Scientist: The target is a bacterial 4a-hydroxytetrahydrobiopterin dehydratase: MTWQTTHNALEKNFTFENFAQAVAFVNHVAHIAETLNHHPDLFVHDYNHVRIRTTTHDQGGITQKDHDLADRIDRLSTDHRT

The starting design is a nanobody, numbered sequentially along its chain: QVQLVESGGGSVQAGGSLRLSCAASGVTGPIGLMGWFRQAPGKQREFVAAITTRDGITYYADSVKGRFTITRDNAKNTMYLQMDSLKPEDTAVYYCNALVSRGEDELSLYWGQGTQVTVSS

Here is the predicted structure of the unmutated complex.
Amino acid sequence: MTWQTTHNALEKNFTFENFAQAVAFVNHVAHIAETLNHHPDLFVHDYNHVRIRTTTHDQGGITQKDHDLADRIDRLSTDHRT
Amino acid sequence: QVQLVESGGGSVQAGGSLRLSCAASGVTGPIGLMGWFRQAPGKQREFVAAITTRDGITYYADSVKGRFTITRDNAKNTMYLQMDSLKPEDTAVYYCNALVSRGEDELSLYWGQGTQVTVSS
């Protein structure tokens, strides 16, 4: 569950049981992004995979906004944090 | 077996209120988020509201902000949607869902069977 740094962005991949679940997850992430006023790239690919990529375009790279978004997304799935 | 059971749907006059419930059972991993989507005839399923389990942070579609309130009872794994000031445009089948962790980067999102909400003018 570690975000990777690629091309000045944070990137993470998630796997679901099917396409419908992946699409629903993307909708949830979209609304998290609206709340933070910071919007990632969201790719549903290979049927049941989601790739999320976040960067701060007007700063030319990764900022705290990207880390805040990544942390919020991780909170949706962590079972080891309580 | 994970099961999500919705209740509270029905028919109401415009301006009225309804309260939907969604109870989760059989969950073997942590639930990170519970939410509501709806689908009107001839339209795609759309997001309505969601609430996170740890922080209690709520998200709403613009079309329902100020009218709908989502809450959660963590002790019961139950989520509620209070729908006030209902409009005919809110007529839809409402589906609850829950995002459950199955492991690192492996998630499941379960759906309820849906409950009909009908708002008459």

How does it sit?

Colleague: All the structures and binding outcomes here are computed, not measured. The binder's CDR3 runs beside the target's strand at Thr15 and reaches Phe16, Gln21 and Phe25. CDR1 and framework side chains surround target His28, while CDR2 meets the helices bearing target His31 and Arg75.

Scientist: Is binding worse or better with P30R+L109S?

Colleague: Far worse, the prediction says. The binder's Pro30, in CDR1, rested against target Asp79, and its Leu109, in CDR3, against target Gln21 and Ala24. Serine offers much less nonpolar surface, but the mutant has no reliable placement, and I can't separate the two substitutions.

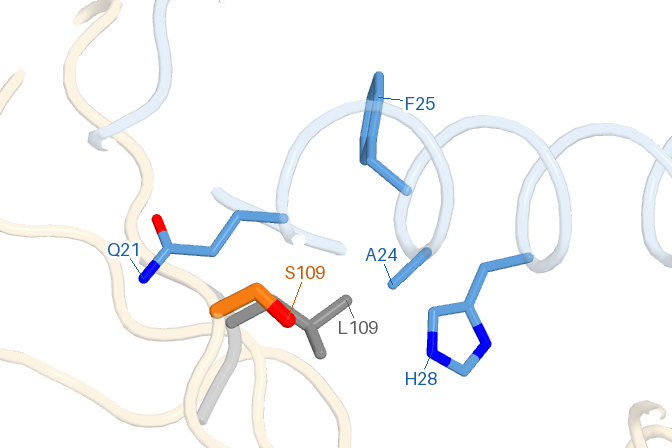
L109S near target Gln21, Ala24 and Phe25, with the old side chain gray, the new one orange and target residues blue. The close-ups each come from a single predicted structure, whose polar contacts are dashed; the description keeps to bonds found in a majority of the models.

Scientist: Would L109H alone make the binder hold on more firmly?

Colleague: No, much less firmly, by prediction. No dependable complex emerges. Histidine is flatter and more polar than leucine, and presumably suits the surface around target Ala24 poorly.

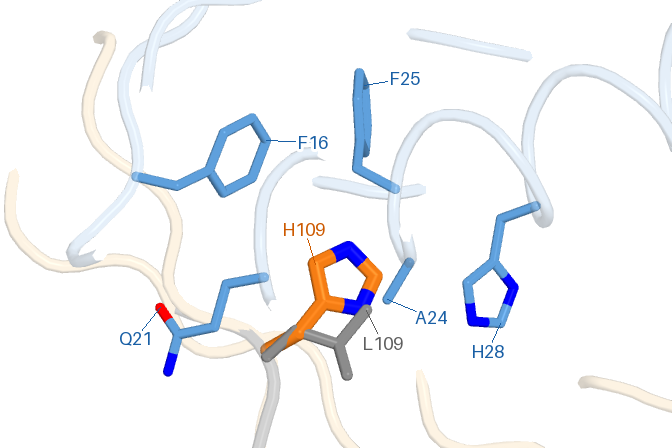
L109H near target Phe16, Gln21, Ala24 and Phe25.

Scientist: What do you predict for complex formation with Y59I+R102K?

Colleague: It's predicted to be strongly disfavoured. Tyr59 in CDR2 lay across target His31, Ile32 and Thr35, and Arg102 in CDR3 formed a salt bridge with target Glu17. Lysine keeps the charge while isoleucine gives up the ring, but with the docking uncertain, either could be responsible.

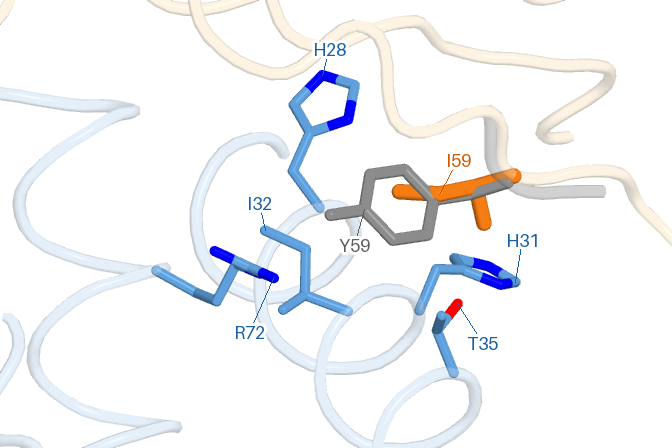
Y59I near target His31, Ile32 and Thr35.

Scientist: Is binding lost with N97H+S108R?

Colleague: Yes, predicted binding declines sharply. Both are CDR3 residues that made hydrogen bonds, Asn97 to target His28 and Ser108 to target Glu17. The bulkier replacements may not fit, although there's no trustworthy structure to check.

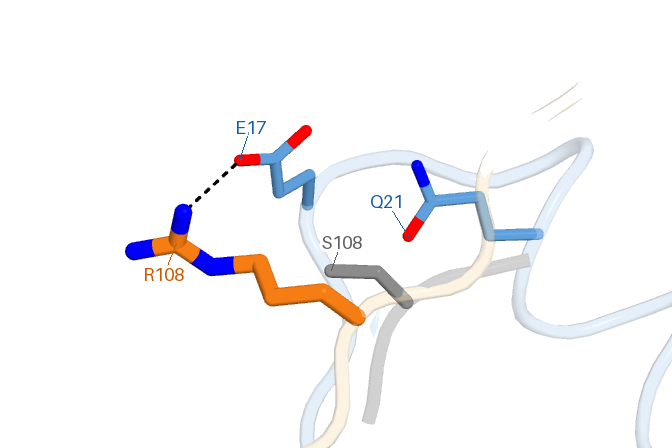
S108R near target Glu17 and Gln21.

Scientist: Could L99F weaken the interaction?

Colleague: Yes, it likely weakens it greatly. Leu99 in CDR3 nestled against target Phe25 and Leu76. Phenylalanine is just as hydrophobic, so I suspect its larger, rigid ring is why the mutant finds no convincing fit.

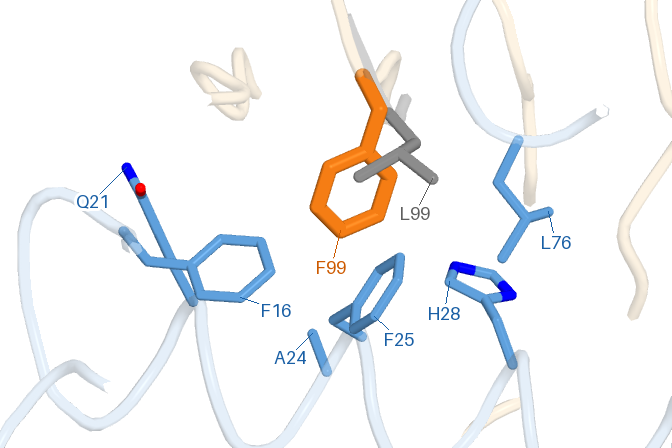
L99F near target Phe25, His28 and Leu76.

Scientist: Is binding worse or better with S108G+L109I?

Colleague: Far worse in the prediction, and the binder's position is unresolved. Glycine removes the hydroxyl that bonded to target Glu17, and isoleucine moves a branch closer to the backbone beside target Gln21. Either might unsettle this stretch of CDR3.

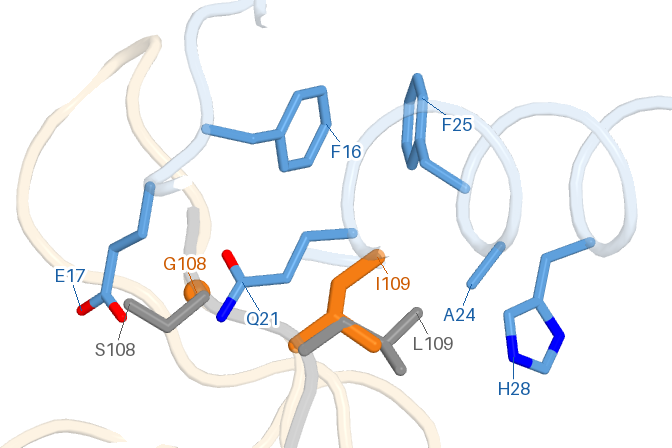
S108G+L109I near target Glu17, Gln21 and Ala24.

Scientist: Would D105G+E106R give a firmer hold?

Colleague: Yes, it's predicted to be firmer, making this the best design so far, and both substitutions carry forward. In CDR3, Gly105 gives up aspartate's contact with target Met1 but keeps the backbone hydrogen bond to target Thr15. Arg106 only grazes that threonine, as glutamate did. Binder Tyr60 gains a backbone bond to target His31, while CDR2 loses contacts with target Arg72 and Thr35. Shedding two negative charges or freeing the backbone might help, but the contacts don't settle it.

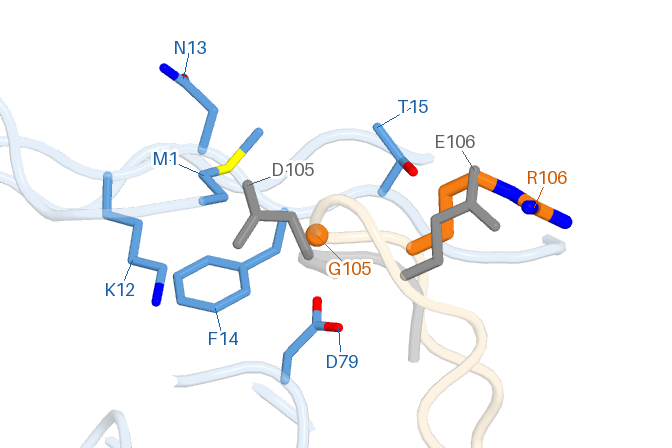
D105G+E106R near target Met1, Asn13 and Thr15.

Scientist: Building on that, how does R54S+R106F affect complex formation?

Colleague: It's predicted to be disfavoured. Arg54 in CDR2 only brushed target Arg75, His80 and Thr82, and serine makes no lasting contact. Phe106 leans on target Thr15, but hydrogen bonds from binder Tyr60 to target His31 and binder Tyr110 to target Glu17 disappear. Both arginines go together, so neither takes the blame alone.

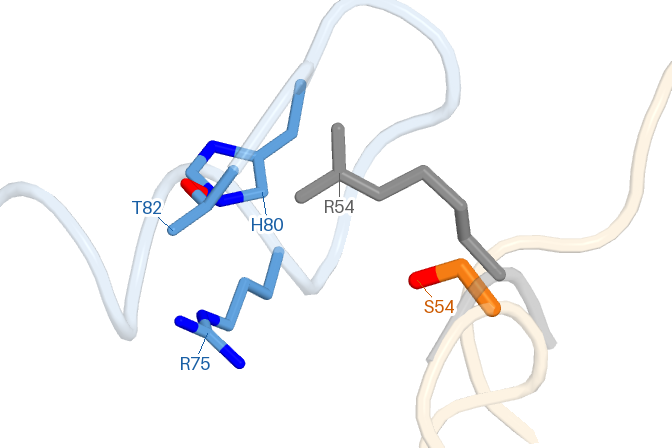
R54S near target Arg75, His80 and Thr82.

Scientist: Is binding lost with R54N?

Colleague: No, it's predicted to be preserved at about the same level, so we keep Arg54. Asparagine just skims target Thr78 and His80. The same two tyrosine bonds go, while CDR2 regains its contacts with target Arg72 and Thr35. Position 54 seems peripheral, with no need for a positive charge.

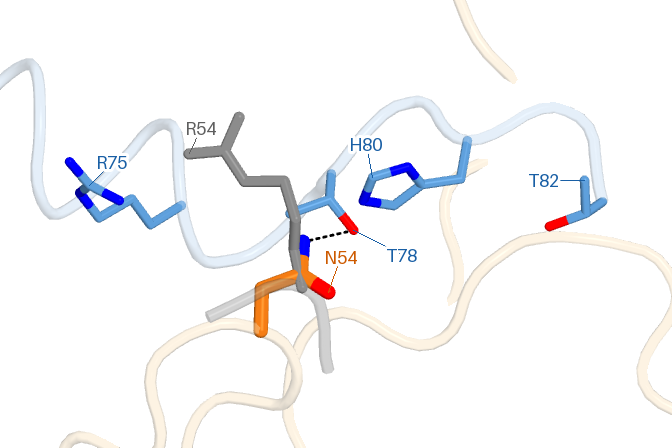
R54N near target Arg75, Thr78 and His80.

Scientist: Could D55S+Y59I weaken the interaction?

Colleague: Yes, it's expected to weaken it severely. CDR2 loses both Asp55, which formed a salt bridge with target Arg75, and the ring lying on target His31 and Ile32. No credible arrangement remains. Both mutants with Y59I fare badly, though each has a second substitution.

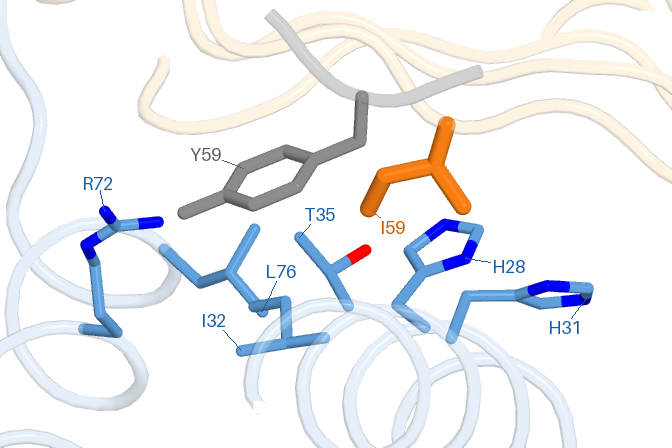
Y59I near target His31, Ile32 and Arg72.

Scientist: Is binding worse or better with R106K+L109I?

Colleague: Worse, as modelled. Lys106 stays at the edge of target Thr15. Ile109 keeps leucine's contacts, including the backbone bond to target Gln21, and adds target Phe16 and Phe25. Those contacts don't explain the decline, but they show that touching more residues needn't help.

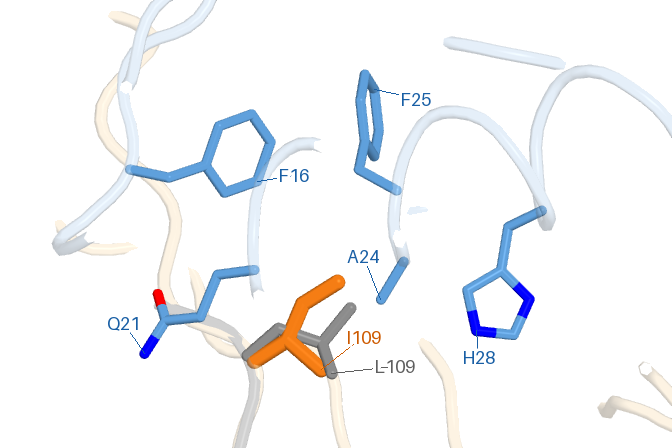
L109I near target Phe16, Gln21, Ala24 and Phe25.

Scientist: Would the binder hold on more firmly with L33I?

Colleague: No, far less firmly, according to the prediction. Leu33 in CDR1 sat against target His28 and Leu76, and the mutant can't be placed with confidence. The two side chains are isomers, so shape is the likely issue: isoleucine branches right beside the backbone.

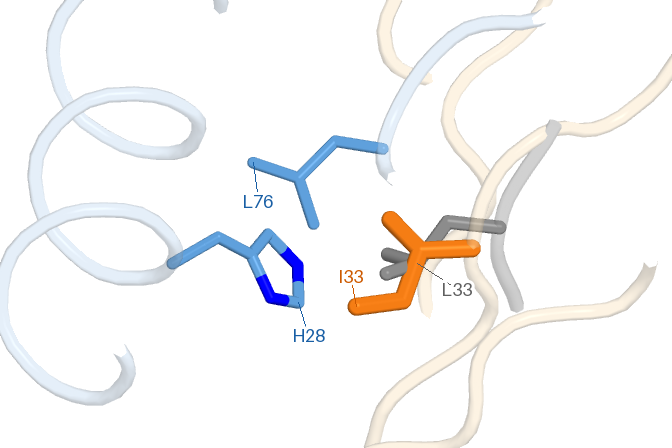
L33I near target His28 and Leu76.

Scientist: What's the prediction for G105Q+R106S?

Colleague: Complex formation is predicted to be disfavoured. Gln105 retains the bond to target Thr15, reaches target Lys12 and Asn13, and hydrogen-bonds to the latter's backbone. Ser106 remains marginal. Losing glycine's flexibility or arginine's charge might outweigh the new contacts.

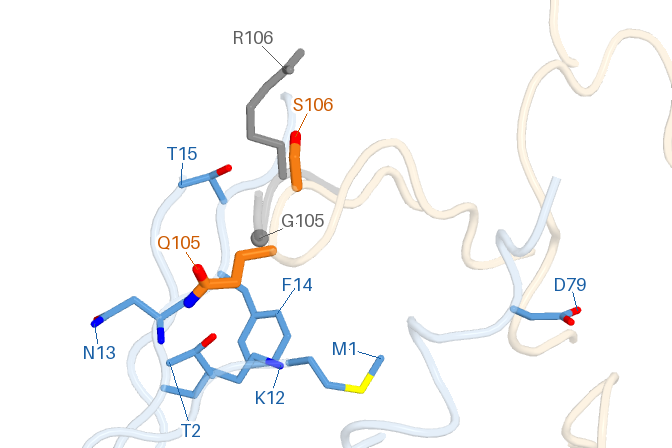
G105Q+R106S near target Lys12, Asn13 and Thr15.

Scientist: Is binding lost with T52V?

Colleague: No, there's a predicted gain, so Val52 joins the best design so far. In CDR2, threonine touched target Arg75 and Leu76, whereas valine touches only Arg75. Binder Ile57 and Tyr59 regain target Arg72 and Thr35, and the Tyr60 and Tyr110 bonds go. R54N caused those shifts without a gain, so the likelier explanation is that a methyl suits this largely nonpolar spot better than a hydroxyl.

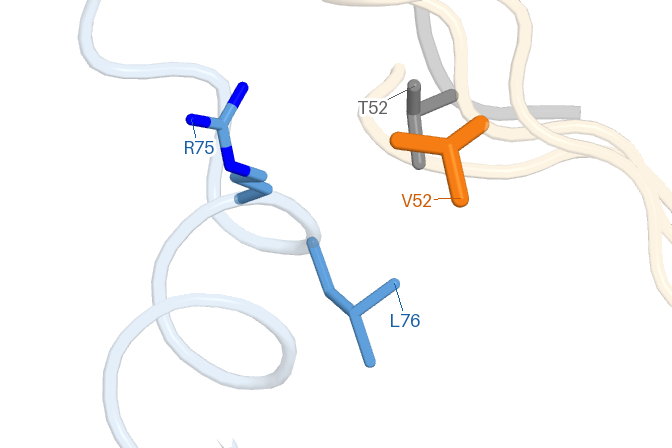
T52V near target Arg75 and Leu76.

Scientist: Could L107D weaken the interaction?

Colleague: Yes, it likely weakens it a great deal. Leu107 in CDR3 lay among target Phe14, Phe16 and Phe25. Aspartate abandons them for a hydrogen bond to target Ser77, and the backbone bonds from binder positions 105 and 107 to target Thr15 both vanish. The leucine appears to anchor the strand pairing, which a charged side chain can't do in that aromatic patch.

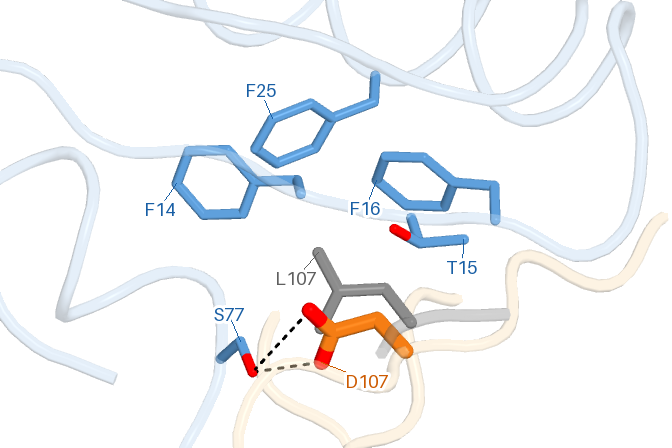
L107D near target Phe14, Thr15, Phe16, Phe25 and Ser77.

Scientist: Is binding worse or better with P30S+G105Y?

Colleague: It's predicted to be worse. Ser30 touches target Thr78, as proline does in the best design so far, and Tyr105 keeps the backbone bond to target Thr15 without adding anything. The contacts leave the decline unexplained, though both mutants that replace Gly105 fall behind.

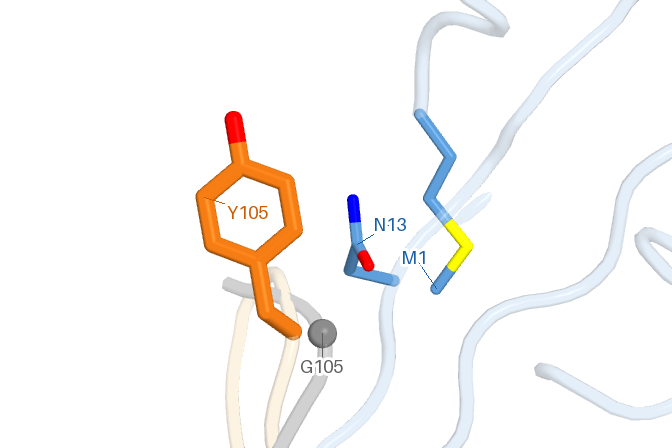
G105Y near target Met1 and Asn13.

Scientist: Would G29S+P30R make the hold firmer?

Colleague: Yes, the modelled hold is firmer, and both substitutions enter the best design so far. Gly29 had no steady partner and Pro30 rested on target Thr78; now both CDR1 positions only brush it. Binder Ser101, in CDR3, gains contact with Thr78 and a hydrogen bond to its backbone, so the benefit may be indirect. Arg30 is tolerated here, which points to L109S as the trouble in their earlier pairing.

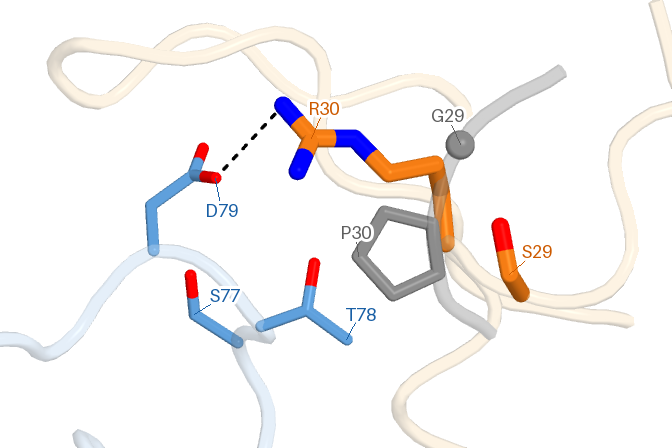
G29S+P30R near target Ser77, Thr78 and Asp79.

Scientist: What happens to complex formation with V52Q+E104Y?

Colleague: It's predicted to be strongly disfavoured. Gln52 trades target Arg75 for Arg72 and Leu76, bonding to the Arg72 backbone. In CDR3, Glu104 skimmed target Met1 and Asp79, while tyrosine finds no steady partner. Binder Ser101 also loses target Thr78. A longer polar residue at 52 may nudge the binder out of place, but its effect isn't isolated.

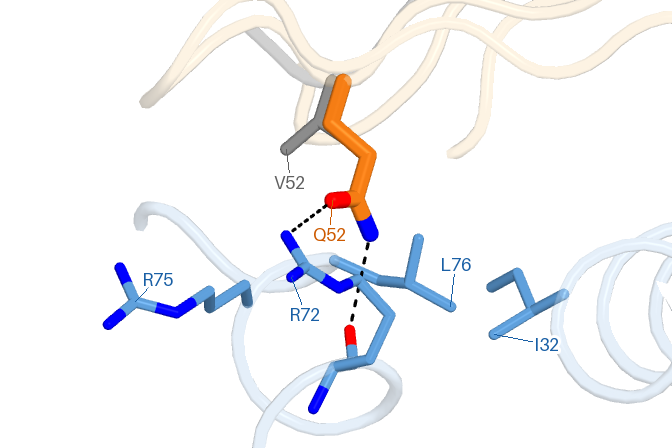
V52Q near target Arg72, Arg75 and Leu76.

Scientist: Is binding lost with L33V+G103T?

Colleague: Yes, predicted binding falls steeply. Val33 still meets target His28 and Leu76, but Thr103 in CDR3 loses glycine's backbone bond to target Asp79, and binder Ser101 loses its bond to target Ser77. Threonine may restrict the loop, and valine shares isoleucine's early branching, so both could contribute.

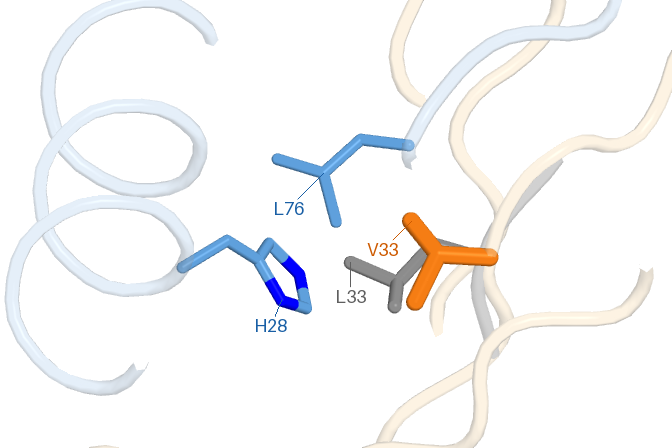
L33V near target His28 and Leu76.

Scientist: Which design comes out best overall?

Colleague: The one carrying G29S+P30R+T52V+D105G+E106R. It's predicted to bind far better than the start, with a confidently modelled interface: QVQLVESGGGSVQAGGSLRLSCAASGVTSRIGLMGWFRQAPGKQREFVAAIVTRDGITYYADSVKGRFTITRDNAKNTMYLQMDSLKPEDTAVYYCNALVSRGEGRLSLYWGQGTQVTVSS

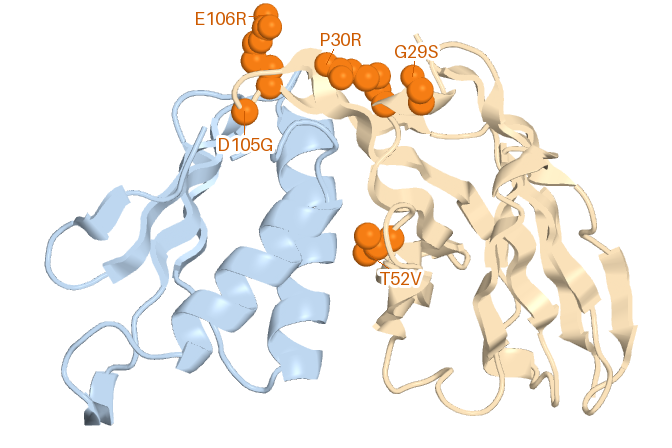
The final complex, with the target pale blue, the binder pale orange and side chains that differ from the start as orange spheres.

Scientist: So what does this target want from a binder?

Colleague: The predictions favour leucines at binder positions 33, 99, 107 and 109, covering the surface formed by target Phe14, Phe16, Ala24, Phe25, His28 and Leu76. Each suffers in a single substitution, even to another hydrophobic residue at 33 or 99. They also favour backbone pairing with target Thr15 and a small nonpolar side chain at binder position 52.

With less certainty, since these were changed only in pairs, they favour keeping the binder's Tyr59 against target Ile32, Asp55 opposite target Arg75, Asn97 at target His28, Ser108 at target Glu17, and glycines at 103 and 105. The gains at 29, 30, 105 and 106 suggest the edges have room for adjustment. Avoid putting charge into the aromatic patch, reshaping the four leucines, or assuming that extra contacts mean better predicted binding.